Binder trials on a MoaD/ThiS family protein from Hellea

Target, a MoaD/ThiS family protein from Hellea (possibly one domain of a longer protein): MITILFFGNLGDIFPTMEISLPPSVITIEDLTLWLSENMFISEKTLLKKGNRISINKNIITGNVSLKDGDEIAFMSPLSGG
Starting binder, an antibody Fv with heavy chain (HC) and light chain (LC): VH: EVQLLESGPELVRLGASVKVSCKASGYTFTIHAIYWVKQSHGKSLEWIGYIIAYFDVASYNQKFKGKATLTVDKSSSTAFMHLNSLTSEDSAVYYCARREVGPEKMVLKEYWGQGTSVTVSS VL: DIVMTQAAPSVPVTPGESVSISCRSSKSLLFEDGSTYLYWFLQRPGQSPQLLIYRGSNRASGVPDRFSGSGSGTAFTLRISKVEAEDVGVYYCMQNFEDSYTFGGGTKLDVK

The predicted pose of the binder on its target:
């Protein structure tokens, strides 16, 4: 099981998701493609410039491997109010 | 075997409503979106919208906002499309479909219903 | 909305020969990360549409190697090498670069 969280503007649309890690999903890039094509949660939206990804509360860069039990958060910048 | 089975042909009057069903089997219904496509006779395909069963959240092509309403019943693994205030321009074949990212490799596949013919008569 | 144009309404072909089907978009479908948001579908007579190509050039599962997609920006090509009789049907391009997905008008492949 992995947990997928959405914050900022993304969180206004998508609640938290808990799913079994699909066997074909090895990395964060695999997960974004899976979300985009399986669920129509567009990777253009998730990976928009300025957006950040954390795994287990650590901000990541690059194509990081995923494992069972991971907590993945997709975060859009909050607008300055 | 993954299958999307749509409801049968509909003959309906101007101004009435119709509800098309799309029964899913052979996969975990909640982790896939179902999307809907309209094909009028002799015309191209038009994308209507999708519904994400996990969230029960729908998104629509602007052209179909107010015309189509997408819902799901998770307990029966069925997606529905409701069309209101029918006009002759709503006469078409309506398809449901879903995408799948392969369980063993990152390659896409799609599954389509057989289509539901809706004929709006005066 | 992004307009998808398939200029040829039909293309004749003899089995065993190769053919190309063209599609143009009114805006670039190339995203900053290099992804191309173009899809190709086939609808055989009396059947539901079938996904052939996703993301510009990737073949969907079960699609034979004789189908290939190419192009970038606003101009796209579906190539079918060594056409078979079963390839008859209408081919549609589609974009999902913007929220309102749009299809081209279709190109009928007339085998023989």

Proteins of this family are small sulfur carriers with a ubiquitin-like fold. Binder residues always carry HC or LC here, and residues without a prefix belong to the target. Numbering is sequential along each chain. All structures and outcomes below are computed, not measured, so every effect on binding is a prediction.

The site mixes greasy and charged ground. F14, P15, M17, M39, F40 and I41 offer mostly hydrophobic surface to the heavy chain, with W34 and N38 beside them. The loop at P23 and S24 faces CDR-H3. E37 lies between the two chains, and E43 and K44 face the light chain. In the starting design, HC F55 sits among F14, P15, M17 and I41, HC A33 pairs backbone to backbone with N38, and LC R55 forms salt bridges with E37 and E43. Each trial below is compared with the working design, the best one so far.

Trial 1 combines HC Y54N, HC E100Q and LC R55Y. HC Y54 lies against M17 and M39 and hydrogen-bonds to the backbone of E18, HC E100 only grazes N38, and LC R55 bonds to S36 and bridges E37 and E43. Together the mutations are predicted to destabilize the complex, and the working design stays as it is. The modelled binder moves to a different pose, where LC Y55 reaches N9 and I13. Losing the arginine's charge opposite two glutamates may contribute, but the three changes cannot be separated.

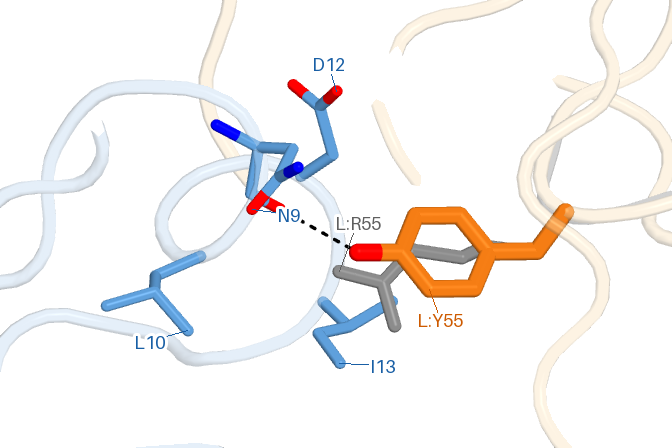
Close-up of LC R55Y, old side chain gray and new one orange, with target residues N9, L10, D12 and I13 in blue and the old binder laid onto the new pose. Only one of the repeated predictions is pictured each time, with dashes for its possible hydrogen bonds; a bond that most other predictions lack is treated as absent in the text.

Trial 2 brings in HC P103V, HC K105R and LC Y39K. HC P103 shares a backbone-to-backbone hydrogen bond with S24, HC K105 sits at the edge of S24, and LC Y39 bonds to E37 and rests against it. The set is predicted to destabilize the complex and is not kept. LC K39 gains a salt bridge with E37, yet HC V103 loses the bond to S24, and contacts to F14 and M39 disappear elsewhere. One new charge pair probably does not repay those losses.

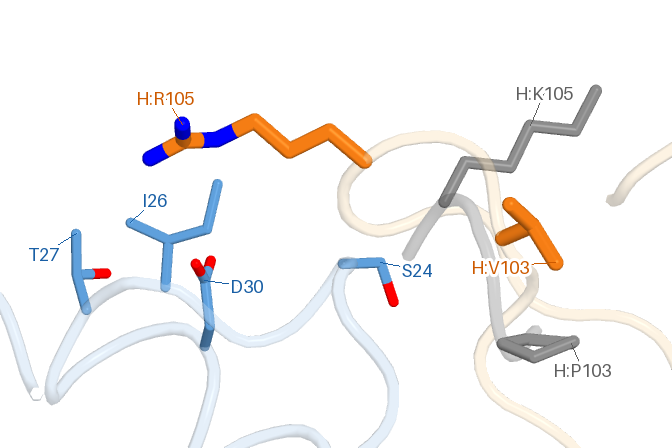
Close-up of HC P103V and HC K105R with target residues S24, I26, T27 and D30.

Trial 3 changes four heavy-chain residues: Y35M, Y54E, F55L and V101T. HC Y35 lies against F40, HC Y54 and HC F55 cover the patch around M17, and HC V101 touches W34 while its backbone bonds to N38. This combination is predicted to destabilize the complex strongly, so it is dropped. The model gives no trustworthy placement, and new contacts cannot be read. All four trim or polarize greasy contacts, a plausible cause, though no single one can be blamed.

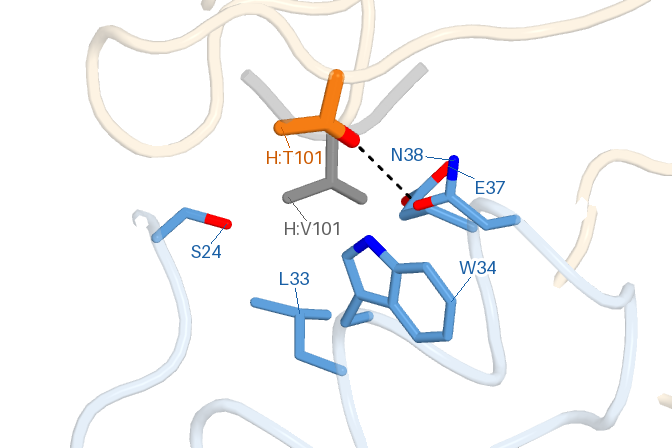
Close-up of HC V101T with target residues S24, L33, W34, E37 and N38.

Trial 4 tests HC I31S, HC F55W, HC V57H and HC E104K. HC I31 rests on W34 and bonds to N38 through its backbone, HC F55 fills the F14 to M17 patch, HC V57 has no steady contact, and HC E104 only brushes S24. The net effect is predicted to be close to neutral, and the working design does not change. HC W55 adds F6 and a hydrogen bond to the backbone of T16, while HC S31 keeps only faint contacts. A larger aromatic at HC 55 may offset the loss at HC 31.

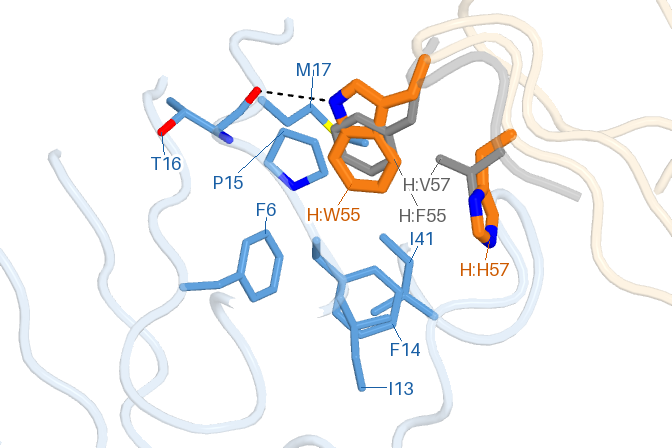
Close-up of HC F55W and HC V57H with target residues F6, I13, F14, P15, T16, M17 and I41.

Trial 5 is a single mutation, HC L108E, at a CDR-H3 leucine that lies against E37. It is predicted to destabilize the complex, and the leucine stays. HC E108 still touches E37, but now as one negative charge beside another. Repulsion is the likely reason, and with nothing else mutated the effect belongs to this position.

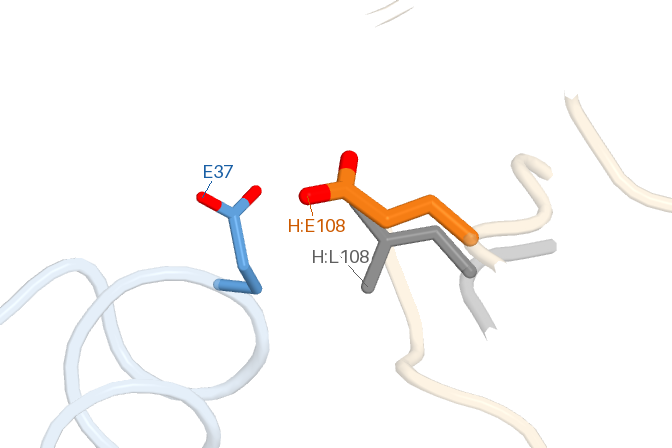
Close-up of HC L108E with target residue E37.

Trial 6 joins HC R99Y, HC G102N, HC L108F and LC Y101E. HC R99 forms a salt bridge with E37 and lies along F40, HC G102 bonds to S24 through its backbone, HC L108 touches E37, and LC Y101 skims F40. The set is predicted to destabilize the complex strongly and goes no further. No reliable pose comes out, so the contacts cannot explain the result. Loss of the arginine's charge opposite E37 is one candidate among four.

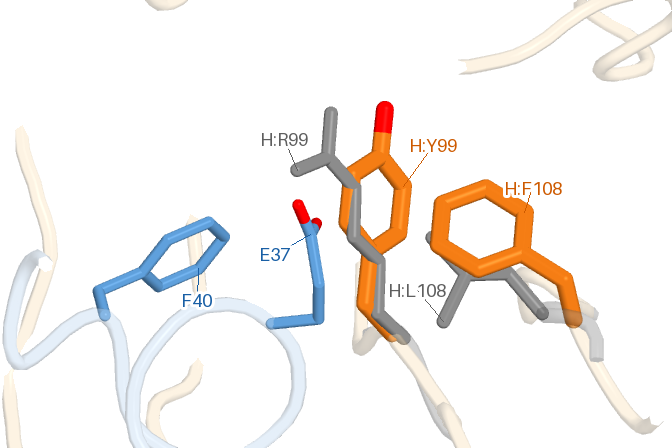
Close-up of HC R99Y and HC L108F with target residues E37 and F40, the variant laid onto the earlier design's pose.

Trial 7 puts in HC I31V, HC I52F, LC R55W and LC F97W. HC I31 contacts W34, HC I52 contacts M39, LC R55 holds S36, E37 and E43, and LC F97 lies on K44 and bonds to it through its backbone. Again the prediction is a strong destabilization, and the working design stands. The pose is too uncertain to interpret. Tryptophan cannot replace arginine's charge at LC 55, which may matter, but the other three changes are not ruled out.

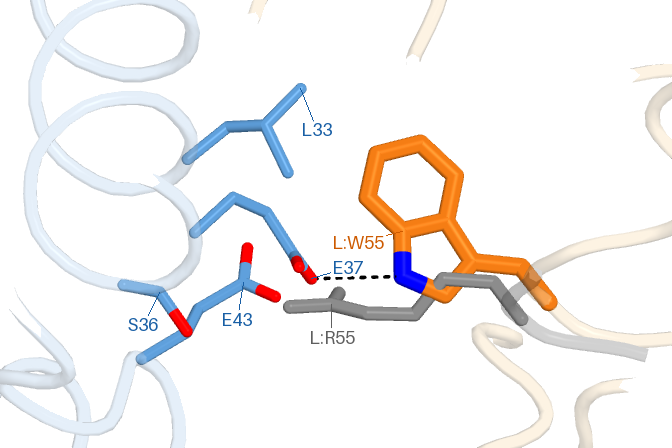
Close-up of LC R55W with target residues L33, S36, E37 and E43.

Trial 8 changes only HC P103E, at the proline whose backbone bonds to S24. This mutation is predicted to stabilize the complex, and it becomes part of the working design. HC E103 now lies against P22, while the backbones of HC G102 and HC E104 both bond to S24. The gain seems to come from how the loop settles, since the new carboxylate shows no charged partner.

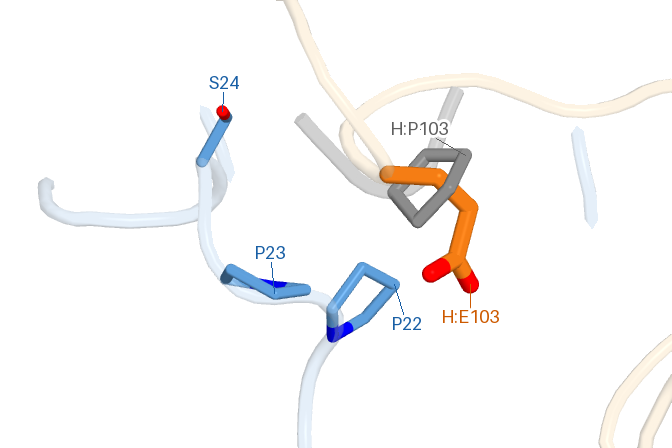
Close-up of HC P103E with target residues P22, P23 and S24.

Trial 9 tests LC E32Y alone. LC E32 makes only slight contact with K49. The change is predicted to be about neutral, so it is not adopted here. LC Y32 hydrogen-bonds to the backbone of L47 and K49, but these extra contacts bring no clear predicted gain, and the model does not show why.

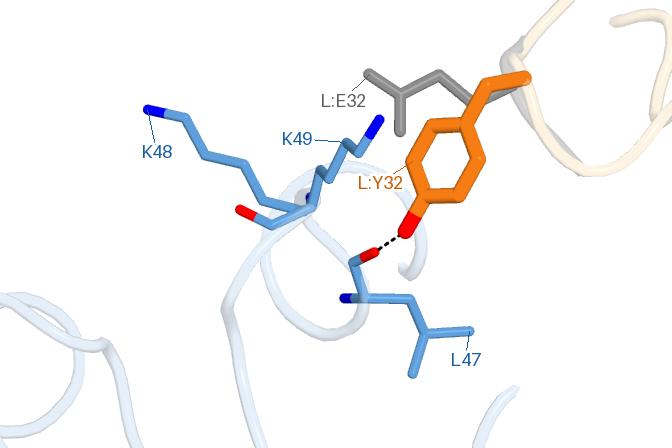
Close-up of LC E32Y with target residues L47, K48 and K49.

Trial 10 combines HC F55Q, LC Y37K and LC Y101T. In the working design HC F55 covers P15 and M17, LC Y37 bonds to E43 and lies on K44, and LC Y101 rests on F40. The trio is predicted to destabilize the complex strongly and is rejected. HC Q55 keeps only P15, LC T101 has no steady contact, and LC K37 gains a salt bridge with E43 but loses K44. The lost aromatic surface likely outweighs the new charge pair, and HC A33 also loses its bond to N38.

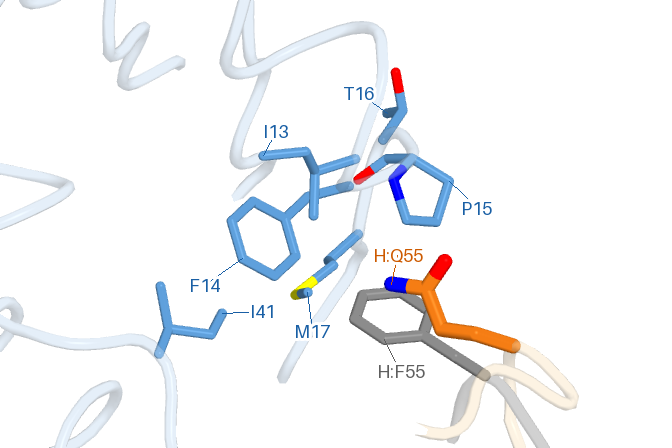
Close-up of HC F55Q with target residues I13, F14, P15, T16, M17 and I41.

Trial 11 carries HC I31L, HC Y50R, HC V57I and, once more, LC E32Y. HC I31 touches W34, HC Y50 lies on F40, HC V57 has no steady contact, and LC E32 stays at the edge of K49. Together they are predicted to stabilize the complex, and all four enter the working design. HC L31 moves to I19 and bonds to N38 through its backbone, HC R50 adds a hydrogen bond to the backbone of F40, and LC Y32 reaches L47 and K49. LC E32Y is about neutral alone, so the gain probably depends on the others, though which one is unresolved.

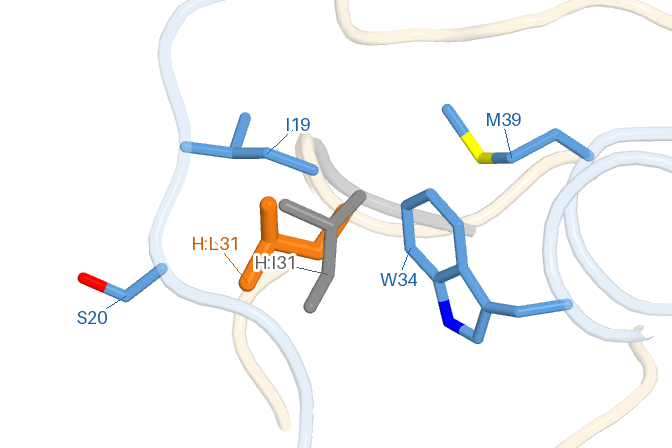
Close-up of HC I31L with target residues I19, S20, W34 and M39.

Trial 12 takes the new arginine and makes HC R50F. HC R50 lies on F40 and bonds to its backbone. The swap is predicted to be roughly neutral, and the arginine is retained. HC F50 loses that hydrogen bond but still covers F40, so aromatic contact may make up for it.

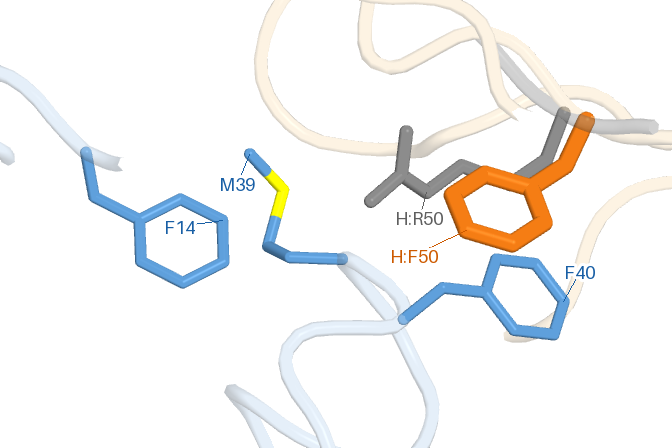
Close-up of HC R50F with target residues F14, M39 and F40.

Trial 13 groups HC V107G, LC D33N and LC N96T. HC V107 has no steady contact, LC D33 places a negative charge near E43, and LC N96 just meets E37. The group is predicted to stabilize the complex, and all three are carried forward. LC N33 now hydrogen-bonds to E43, whereas HC G107 and LC T96 make no steady contact. Relief of the charge clash is the most readable explanation, although the trial does not isolate it.

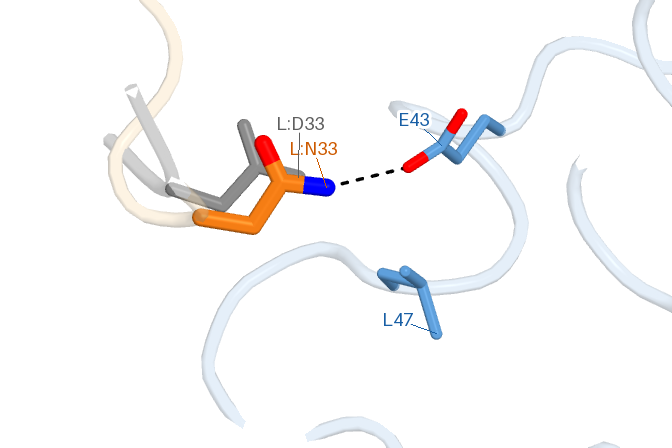
Close-up of LC D33N with target residues E43 and L47.

Trial 14 mutates HC Y35L, HC I52Q and HC L108F. HC Y35 lies on F40, HC I52 fits against M39 and I41, and HC L108 touches E37. The combination is predicted to destabilize the complex strongly, leaving the working design unchanged. HC L35 hardly reaches F40, and HC Q52 trades its greasy contacts for a hydrogen bond to the backbone of M39. Less hydrophobic cover is a likely cause, shared among the mutations.

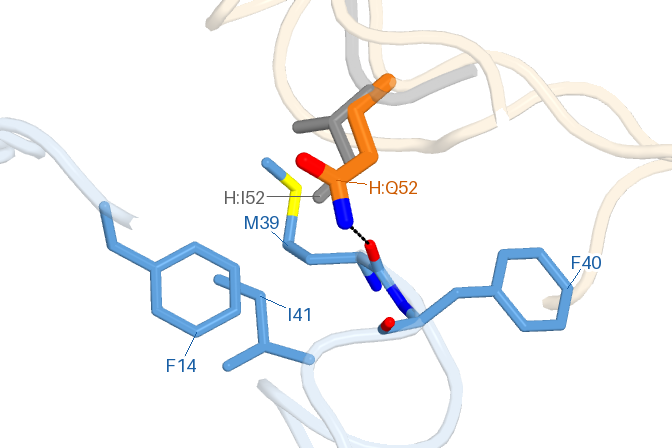
Close-up of HC I52Q with target residues F14, M39, F40 and I41.

Trial 15 isolates that CDR-H2 position with HC I52S, starting from the same isoleucine on M39 and I41. The single change is predicted to destabilize the complex strongly, so the isoleucine remains. HC S52 keeps only a trace of contact with M39. Serine is probably too small and polar here, even though HC F55 shifts toward M39 and I41.

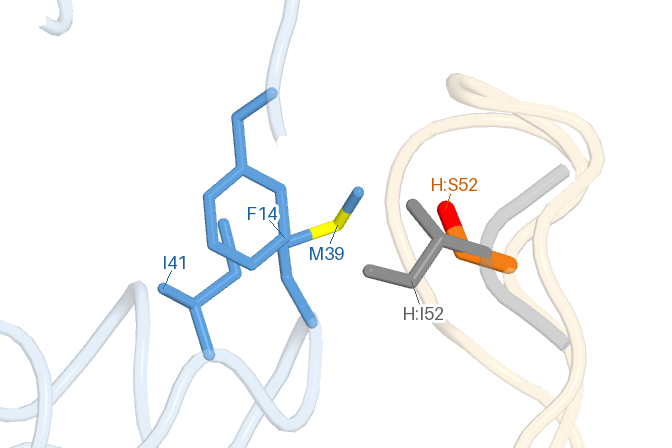
Close-up of HC I52S with target residues F14, M39 and I41.

Trial 16 pairs LC F31Y with LC N33D and LC E98D. LC F31 rests on K44 and L47, LC N33 bonds to E43, and LC E98 has no steady contact. The set is predicted to destabilize the complex and is left out. LC D33 brings back the like charge beside E43, and LC Y31 bonds to the backbone of K44 but gives up L47. The returning charge is a reasonable suspect, in line with trial 13.

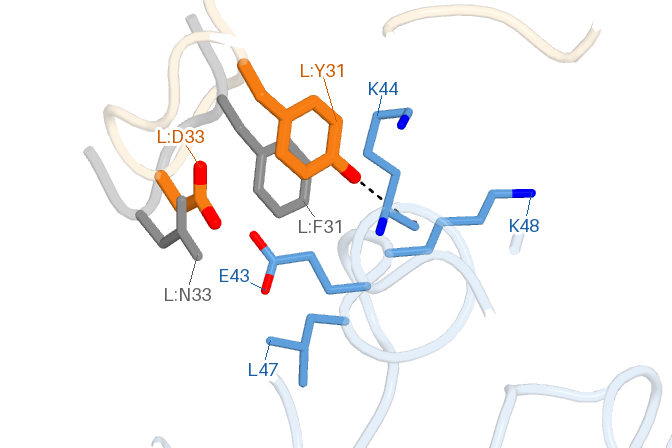
Close-up of LC F31Y and LC N33D with target residues E43, K44, L47 and K48.

Trial 17 introduces HC L31D, HC L108W and LC F97W. HC L31 lies on I19, HC L108 on E37, and LC F97 on K44, with a backbone bond to the same lysine. These mutations are predicted to destabilize the complex, and none is kept. HC D31 turns to W34, HC W108 adds L33, and LC W97 loses its backbone bond. A charged residue in place of a greasy one at HC 31 may hurt, but the effects remain tangled.

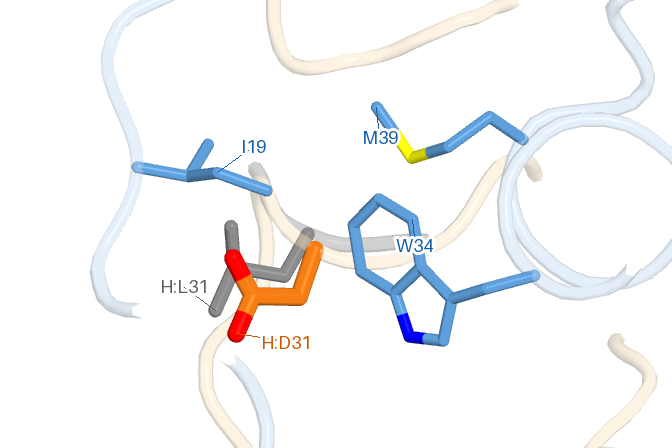
Close-up of HC L31D with target residues I19, W34 and M39.

Trial 18 makes LC S35N, at a serine that just meets E43. It is predicted to leave stability about the same, and the serine stays. LC N35 gains a hydrogen bond to E43, perhaps adding little because LC N33 and LC Y37 already bond there.

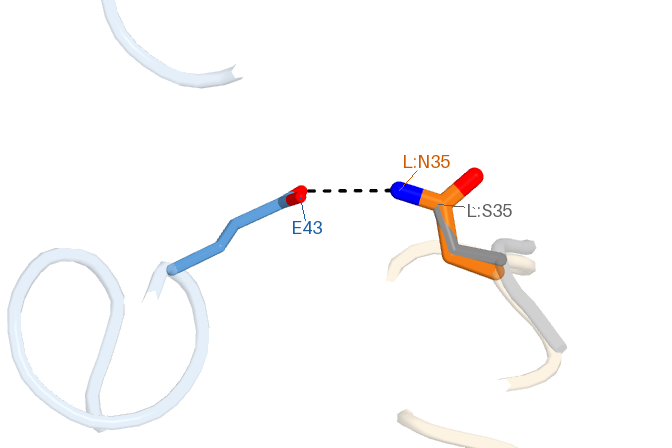
Close-up of LC S35N with target residue E43.

The best design is therefore the one from trial 13. It combines HC I31L, Y50R, V57I, P103E and V107G with LC E32Y, D33N and N96T, and it is predicted to stabilize the complex far more than the starting design does.

Final binder, HC and LC: VH: EVQLLESGPELVRLGASVKVSCKASGYTFTLHAIYWVKQSHGKSLEWIGRIIAYFDIASYNQKFKGKATLTVDKSSSTAFMHLNSLTSEDSAVYYCARREVGEEKMGLKEYWGQGTSVTVSS VL: DIVMTQAAPSVPVTPGESVSISCRSSKSLLFYNGSTYLYWFLQRPGQSPQLLIYRGSNRASGVPDRFSGSGSGTAFTLRISKVEAEDVGVYYCMQTFEDSYTFGGGTKLDVK

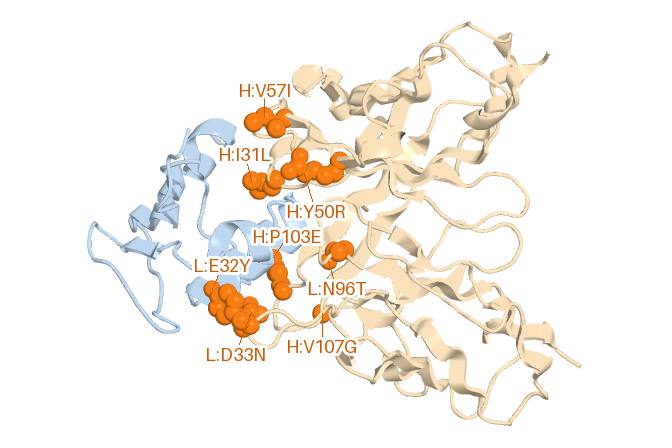
The whole final complex, target pale blue and binder pale orange, with the side chains that differ from the start as orange spheres.

The predictions favor a binder that gives this target greasy contact on the heavy-chain side and well-placed polarity around its glutamates. The clearest position is HC 52, where isoleucine meets M39 and I41 and serine alone is strongly unfavorable. HC 55 appears to want a large aromatic over F14, P15 and M17: tryptophan appears in a neutral set, leucine and glutamine only in poor ones. HC 35 and LC 101 seem to do best as tyrosines against F40, though they were only changed in company. HC 50 tolerates arginine or phenylalanine, both of which cover F40.

Near E37, the predictions favor leucine at HC 108 and count against glutamate there. They also favor keeping the arginines at HC 99 and LC 55, with less certainty because their replacements always came in groups. Near E43, asparagine at LC 33 looks better than aspartate. At HC 103, glutamate is favored over proline, apparently through the loop's backbone contacts with S24. What to avoid is negative charge facing E37 or E43, and small or polar side chains where M39 and I41 need cover. A new hydrogen bond or salt bridge does not reliably repay lost hydrophobic contact.